# Reading a minibinder interface on a Knr4/Smi1-like protein

The target is a Knr4/Smi1-like domain-containing protein from Bacilli, and the sequence used here may be just one domain of it.

Target sequence: MNNINGFGYVSDVDILSLEEKFDIVFPDDYKEFLENYNGGLPKKNYLITHLANTGEEIVLGSLLGISENENFDLGTWFFEYEDELPPSSFIIGTEYNSGLFIMITIGDEKGVYFWDDAQELEGSSDEENVYWVADTFNGFLKSFTIKD

The starting design is a helical minibinder of 72 residues: MRKTLKEFMKFMREISKEATLEDKREIFYFVLLNNEAKEGVREIKDDPDLSPAEKLELVKEFIKEEKERLSQ

Co-folded model of the target and the binder:
Amino acid sequence: MNNINGFGYVSDVDILSLEEKFDIVFPDDYKEFLENYNGGLPKKNYLITHLANTGEEIVLGSLLGISENENFDLGTWFFEYEDELPPSSFIIGTEYNSGLFIMITIGDEKGVYFWDDAQELEGSSDEENVYWVADTFNGFLKSFTIKD
Amino acid sequence: MRKTLKEFMKFMREISKEATLEDKREIFYFVLLNNEAKEGVREIKDDPDLSPAEKLELVKEFIKEEKERLSQ
Repeated sequence: MNNINGFGYVSDVDILSLEEKFDIVFPDDYKEFLENYNGGLPKKNYLITHLANTGEEIVLGSLLGISENENFDLGTWFFEYEDELPPSSFIIGTEYNSGLFIMITIGDEKGVYFWDDAQELEGSSDEENVYWVADTFNGFLKSFTIKD
Repeated sequence: MRKTLKEFMKFMREISKEATLEDKREIFYFVLLNNEAKEGVREIKDDPDLSPAEKLELVKEFIKEEKERLSQ
């Protein structure tokens, strides 16, 4: 959390409105993040996590929020990608290559995943383009370390 | 309403093997923090005669020129 410049605070009404538009109930830890930070950008340092099953290093680009800047807005990213997203999922953030962080909110697969759209272009294997990162949003945030 | 975010992320993928980490960081944030820059980048991205390396160098030059213009 100290490594992120948030976009500001949002109301419970704004969060509820977005949940209704997505037809998704946000996890409590994610709602707390939205209320306190409303998304955000990394400070000057690179924030990295690693995919457990491949060891690949992923650099955080942005965390989305409820924002007038469409490039960082949860709604804008969701509706641009909704025809490709897994059921009951939405985009919570980006790498600054082409990868996306998504959250699946229901079922045995609940958690935060990295979605690498490039593998669709090269291999056409749908099973290999979504990679587990963390079980919860707070677990996801804790997975990042600073790279100098 | 355009699907410009999806197209921009595809562009970042296209240049990724040519670009350094710092190049990618600079391009990503400059473009997403300056909505008017998206159109200049799109013109370069959509040019079918340019290689990924050529697109990277032209985008870097475009951003340099835009930073100079905005500092005036």

The site spans a target helix carrying W77, E80 and Y81, strand residues such as G61 and T94, and loops around Y46, N71 and Y96. All structures and outcomes here come from calculation, and none has been measured in the lab.

Substitutions always refer to the binder. Each variant is built on the best design so far, called the parent, and compared with it.

## 1. What does K3R do just before helix 1?

K3R is predicted to be harmless, scoring about level with the parent, which stays. Arginine lies against target E80 as lysine did, so the swap seems to preserve both charge and role.

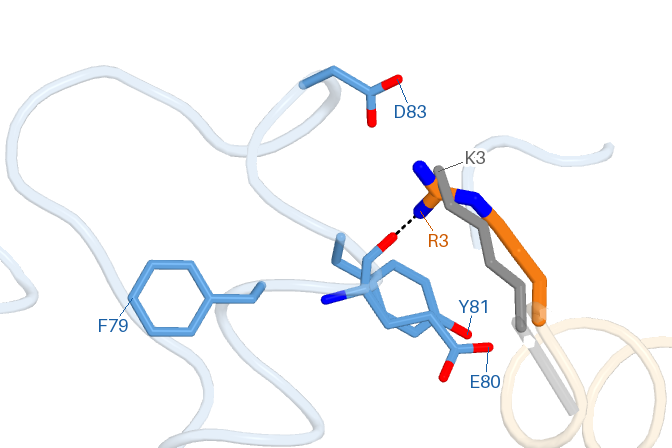
K3R beside target E80 and D83, with the old side chain in gray, the new one in orange and target residues in blue. Throughout, dashed lines are the polar contacts of just the one model drawn; the description keeps to bonds found in a majority of the models.

## 2. How does K6R/L33K fare, across helices 1 and 2?

Predicted affinity increases, and this variant becomes the parent. Binder R6 keeps the salt bridge to target D83 and trades the one with E84 for D117, staying within an acidic patch that suits a positive charge. Binder K33 rests on target F72 as leucine did, probably through its hydrocarbon stem. Either substitution could be responsible.

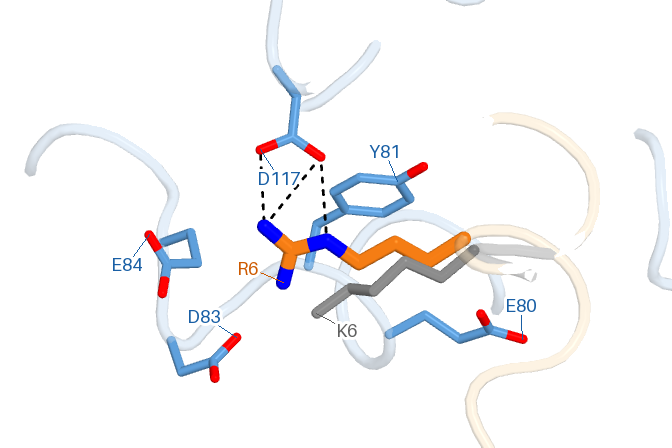
K6R with target E80, Y81, D83, E84 and D117.

## 3. What happens with K3R/F28H/L32M?

The trio is computed to be unfavorable. In helix 2, H28 gains a hydrogen bond to target T94 but leaves G61, while M32 adds contact with target W77. R3 behaves like lysine. Binder T4 and R25 lose hydrogen bonds to target E80 and K44, which may outweigh the gains, though no one substitution can be blamed.

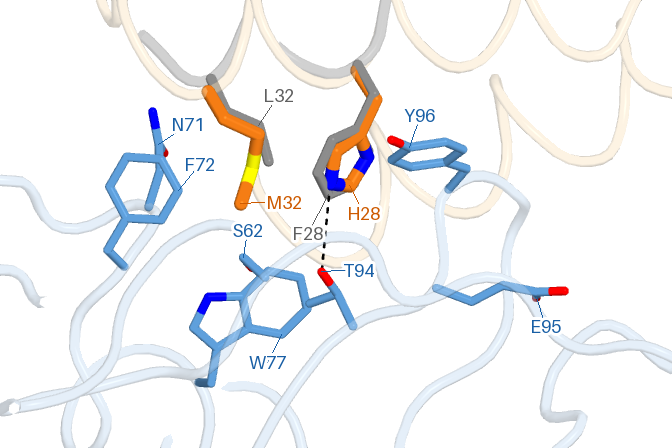
L32M and F28H among target N71, F72, W77, T94 and Y96.

## 4. What about F28R alone, midway along helix 2?

Predicted binding is far weaker. Phenylalanine lay against target G61 and Y96, whereas with arginine the model cannot place the binder reliably. This spot probably suits a flat ring better than a long, charged chain.

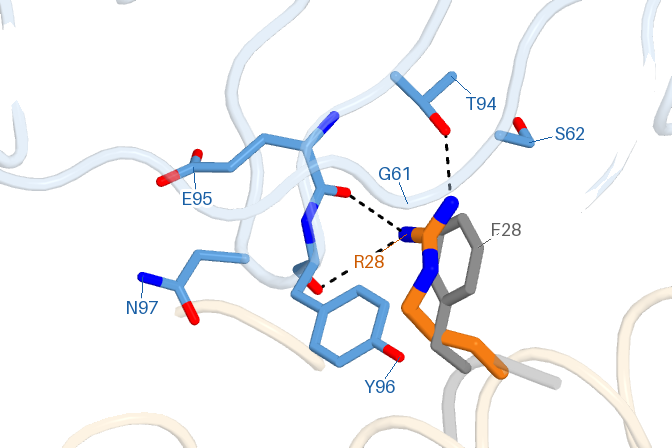
F28R near target G61, T94 and Y96.

## 5. Where does R6K/R13G/L32M lead?

It scores above the parent and takes its place. The restored K6 forms a salt bridge with target E84. Glycine at 13, in helix 1, gives up arginine's contacts with target A118 and E120 and only grazes S98. M32 retains leucine's contacts with target N71 and F72 and its backbone hydrogen bonds. Nothing here clearly explains the gain.

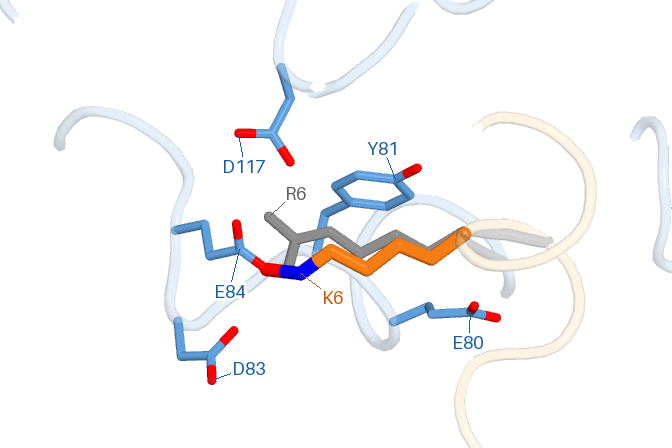
R6K with target E80, Y81, D83, E84 and D117.

## 6. How does helix 2 respond to L21V/V31N?

The pair is predicted to be harmful. The shorter V21 still reaches target Y46 and Y96, and position 31 only brushes target N71 before and after. The cost may lie elsewhere: binder K24 loses its hydrogen bond to target N97, and binder N35 and K38 lose polar links to E70.

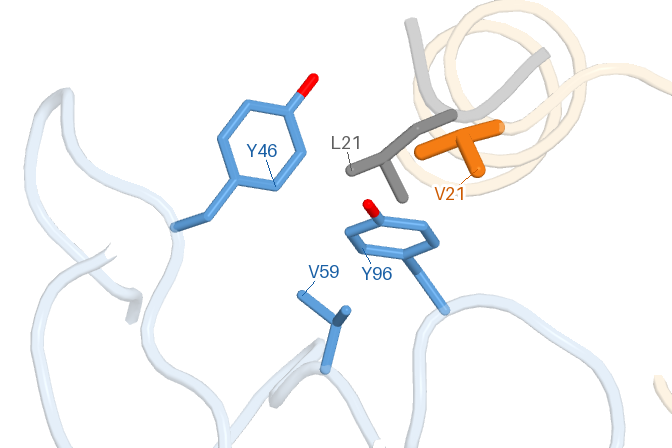
L21V beside target Y46, V59 and Y96.

## 7. What comes of K6T/K38F, in helices 1 and 3?

Predicted affinity decreases. T6 hydrogen bonds to target E80 but gives up the salt bridge to E84 and the contact with Y81. F38 finds no lasting partner, where lysine engaged target E70 and N71. Removing positive charges from beside acidic residues is a plausible cause.

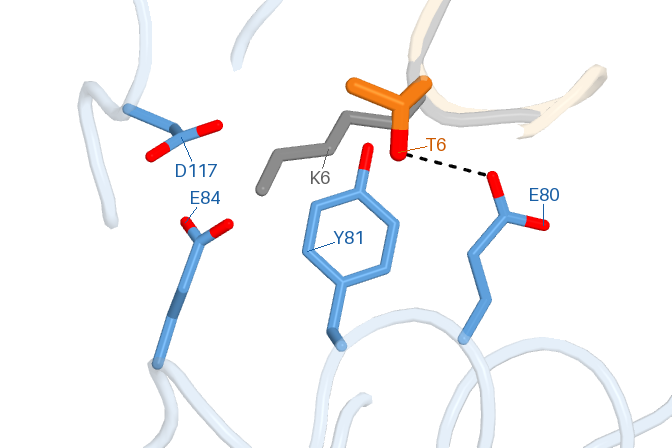
K6T with target E80, Y81, E84 and D117.

## 8. What does K6Y/R25M/N35H do across three helices?

This variant scores far below the parent. Y6 keeps only the contact with target Y81. M25 still lies against target Y46 and Y96, but cannot make arginine's hydrogen bonds to the backbone of K43 and K44. H35 drops asparagine's hydrogen bonds to target E70 and N71. These polar losses probably add up.

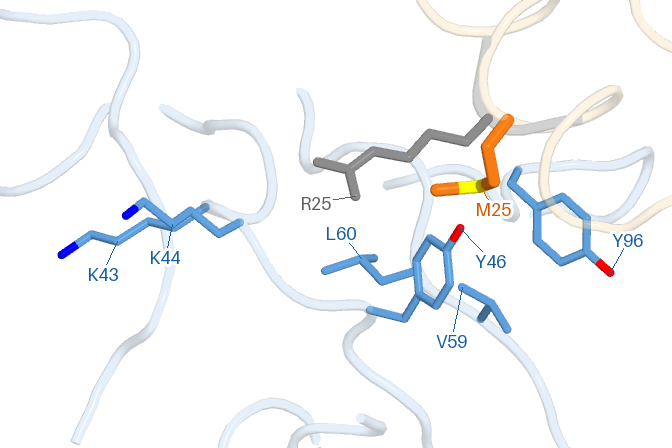
R25M near target K43, K44, Y46 and Y96.

## 9. How does M12I/L21V/M32W compare?

It is computed to be strongly unfavorable. I12, in helix 1, adds contact with target S98, while V21 loses Y96. W32 reaches target W77 and T94, but its backbone no longer hydrogen bonds to N69 and N71. The bulky ring may push the helix off that loop, so touching more residues need not mean fitting better.

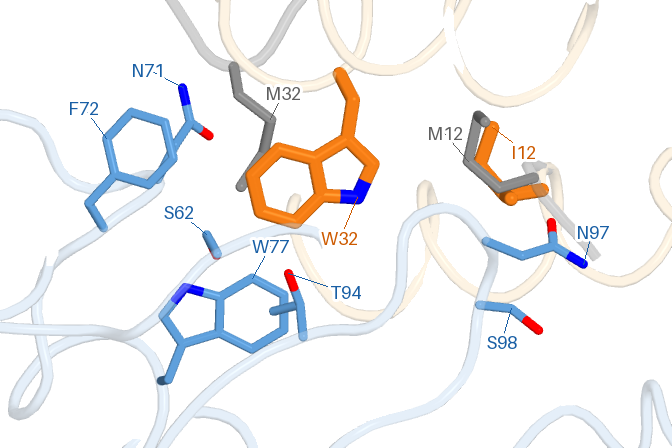
M32W and M12I with target N71, F72, W77, T94, N97 and S98.

## 10. What follows from S16T/R25Q?

Predicted binding is much weaker. T16, in helix 1, gains a hydrogen bond to target N97, while binder K24 loses its own. Q25 hydrogen bonds to target Y96 instead of the K43 and K44 backbone, perhaps because glutamine lacks arginine's reach.

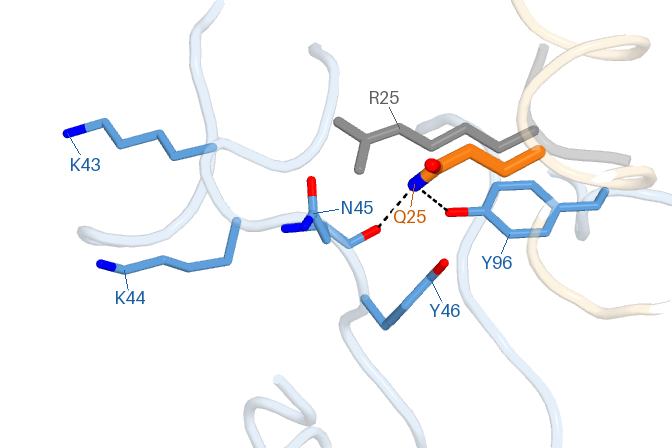
R25Q near target K43, K44, Y46 and Y96.

## 11. And R25D/K38S, in helices 2 and 3?

Predicted affinity decreases sharply. No trustworthy complex emerges, so the new contacts are unknown. Short, negative aspartate is a poor stand-in for arginine as a donor to backbone oxygens, and serine cannot replace lysine's salt bridge to target E70. Either could matter.

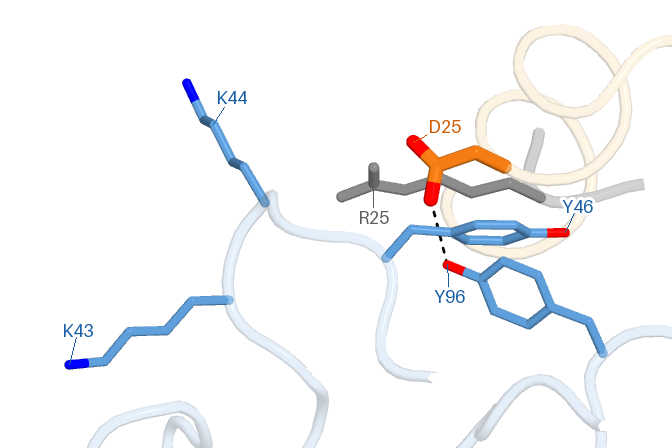
R25D with target K43, K44, Y46 and Y96.

## 12. What does F28R/M32Y do to helix 2?

Together they are predicted to be very harmful. The parent's contacts with target G61, Y96, N71 and F72 give way to an uncertain binding position. F28R did this alone in an earlier parent, so the result says little about tyrosine.

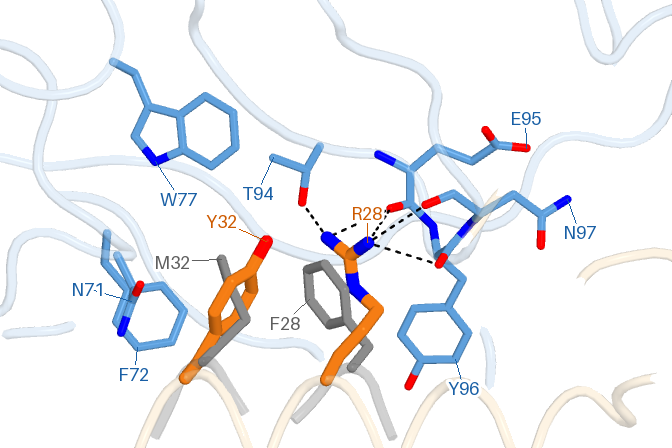
F28R and M32Y among target N71, F72, W77, T94 and Y96.

## 13. How do the aromatic substitutions S16Y/K33W perform?

They score well below the parent. Y16 touches target N97 as serine did, and W33 adds target L41 to the existing F72 contact. However, binder K3, T4 and L5 lose interactions with target D83, E80 and T76. The larger side chains may shift how the whole binder sits.

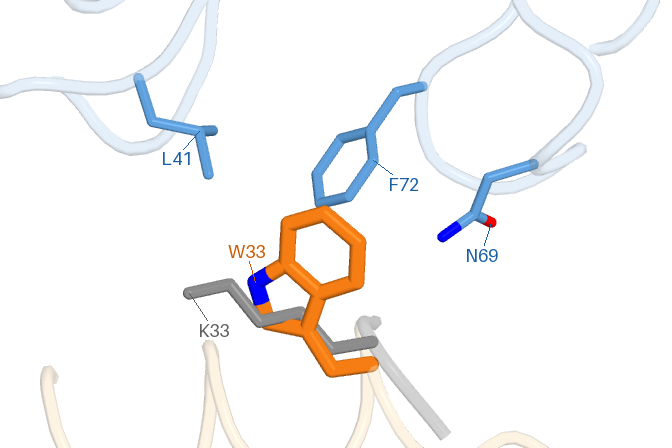
K33W beside target L41, N69 and F72.

## 14. What is the effect of R25H/M32I on helix 2?

The combination is computed to be highly unfavorable. Like glutamine, H25 bonds to target Y96 and abandons the K43 and K44 backbone. I32 loses the backbone hydrogen bond to target N69, and its neighbor K33 comes away from F72. Both ends of the helix appear less well anchored.

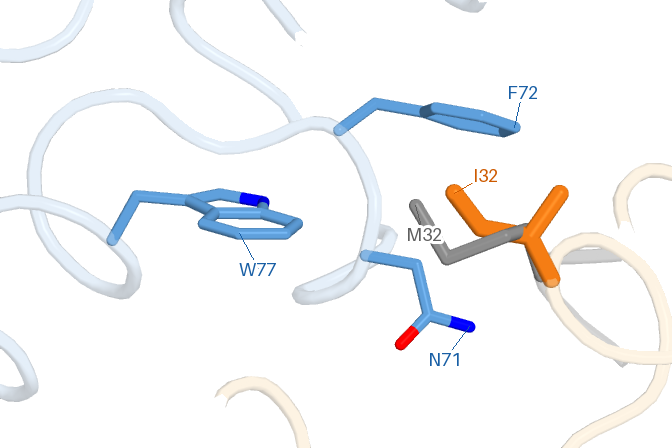
M32I with target N71, F72 and W77.

## 15. What does M12Y/F28R bring?

Predicted binding is again far weaker. In the parent, M12 meets target N97 and F28 meets G61 and Y96, but the variant cannot be positioned with confidence. Y12 evidently does not rescue R28, and its own effect is hidden.

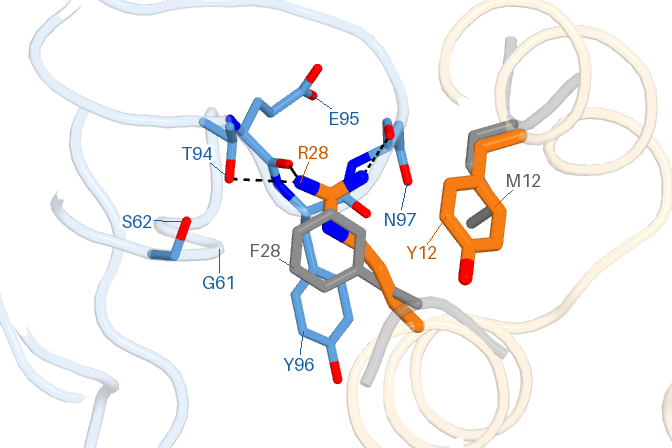
F28R and M12Y near target G61, T94, Y96 and N97.

## 16. What does N35P do in helix 3?

N35P is predicted to be helpful and is carried forward. Asparagine's hydrogen bonds to target E70 and N71 give way to a proline ring nestled against N69, E70 and N71. Binder V31 gains a backbone hydrogen bond to N71, and F28 reaches target S62. Proline often suits the start of a helix, and may steady this corner in a shape that fits the loop.

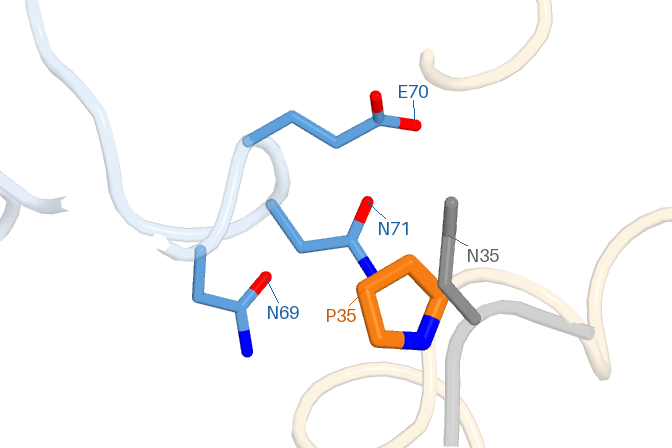
N35P with target N69, E70 and N71.

## 17. How do the acidic substitutions K3E/M32E fare?

Predicted affinity decreases. E3 loses lysine's salt bridges to target D83 and E84 and its hold on E80, as expected for an acid among acids. E32 keeps target F72 and gains L41, but lets go of N71. Both changes could contribute.

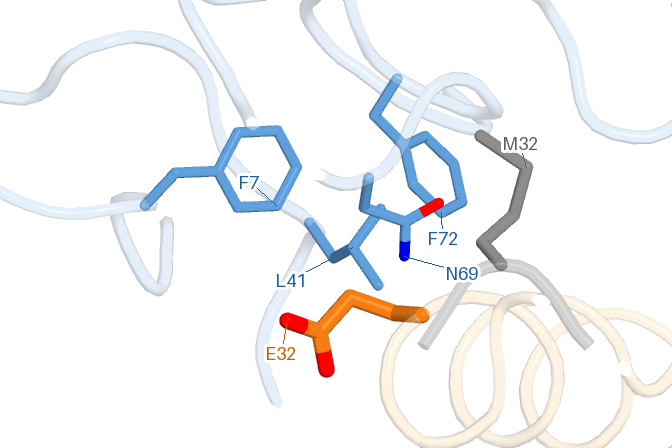
M32E with target F7, L41, N69 and F72, the old binder overlaid on the new pose.

## 18. What does F28H/Y29E do in the middle of helix 2?

The pair scores above the parent and is kept. H28 preserves ring contact with target G61 and Y96 and adds a hydrogen bond to T94. E29 gives up tyrosine's contacts with target L41, G61 and Y96, and merely skims P42. Binder M9 and M12 newly reach target T94 and Y96, suggesting that helix 1 settles closer. F28H also appeared in the unfavorable variant 3, where it lost G61, so its value may depend on its neighbors.

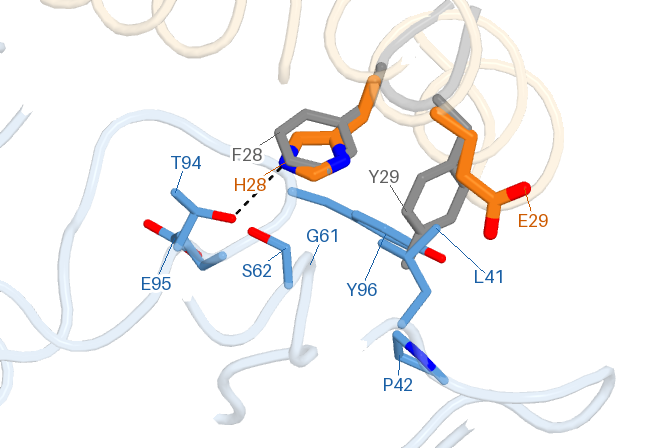
F28H and Y29E with target L41, P42, G61, T94 and Y96.

## The resulting design

Variant 18 is the best overall. It differs from the start by R13G/F28H/Y29E/L32M/L33K/N35P, scores far above it, and has a confidently predicted interface.

Final sequence: MRKTLKEFMKFMGEISKEATLEDKREIHEFVMKNPEAKEGVREIKDDPDLSPAEKLELVKEFIKEEKERLSQ

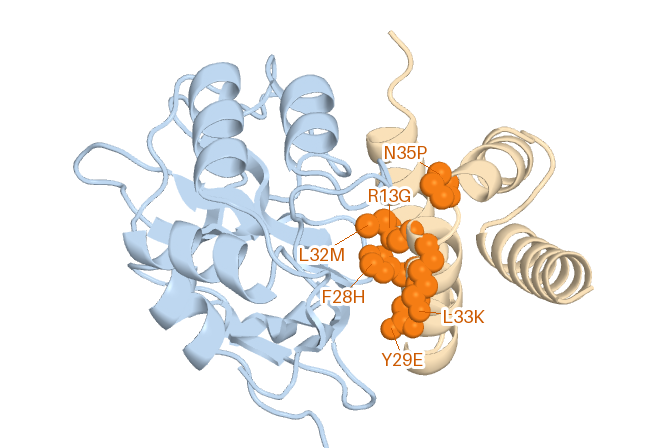
The whole final complex, with the target in pale blue, the binder in pale orange and side chains that differ from the start as orange spheres.

## What this target wants from a binder

The predictions favor positive side chains at binder positions 3, 6 and 38, facing target D83, E84, D117 and E70. Binder L5 and M9 provide hydrophobic cover for target W77, while the backbone at the start of helix 1 hydrogen bonds to E80.

Along helix 2, they favor leucine at 21 and arginine at 25 against target Y46 and Y96, with the arginine reaching the K44 backbone. Every variant replacing R25 scores far lower, although each carries other substitutions too. Position 28 suits a ring, either phenylalanine or, alongside E29, histidine. At the target's N69 to F72 loop, the preference is for methionine or leucine at 32, with its backbone hydrogen bonds intact, and proline at 35. The original large side chains at 13 and 29 appear dispensable.

The clearest thing to avoid is arginine at 28. On evidence from combined substitutions, the predictions also disfavor an acid at 3, loss of charge at 6 or 38, and bulky aromatics at 16, 32 or 33.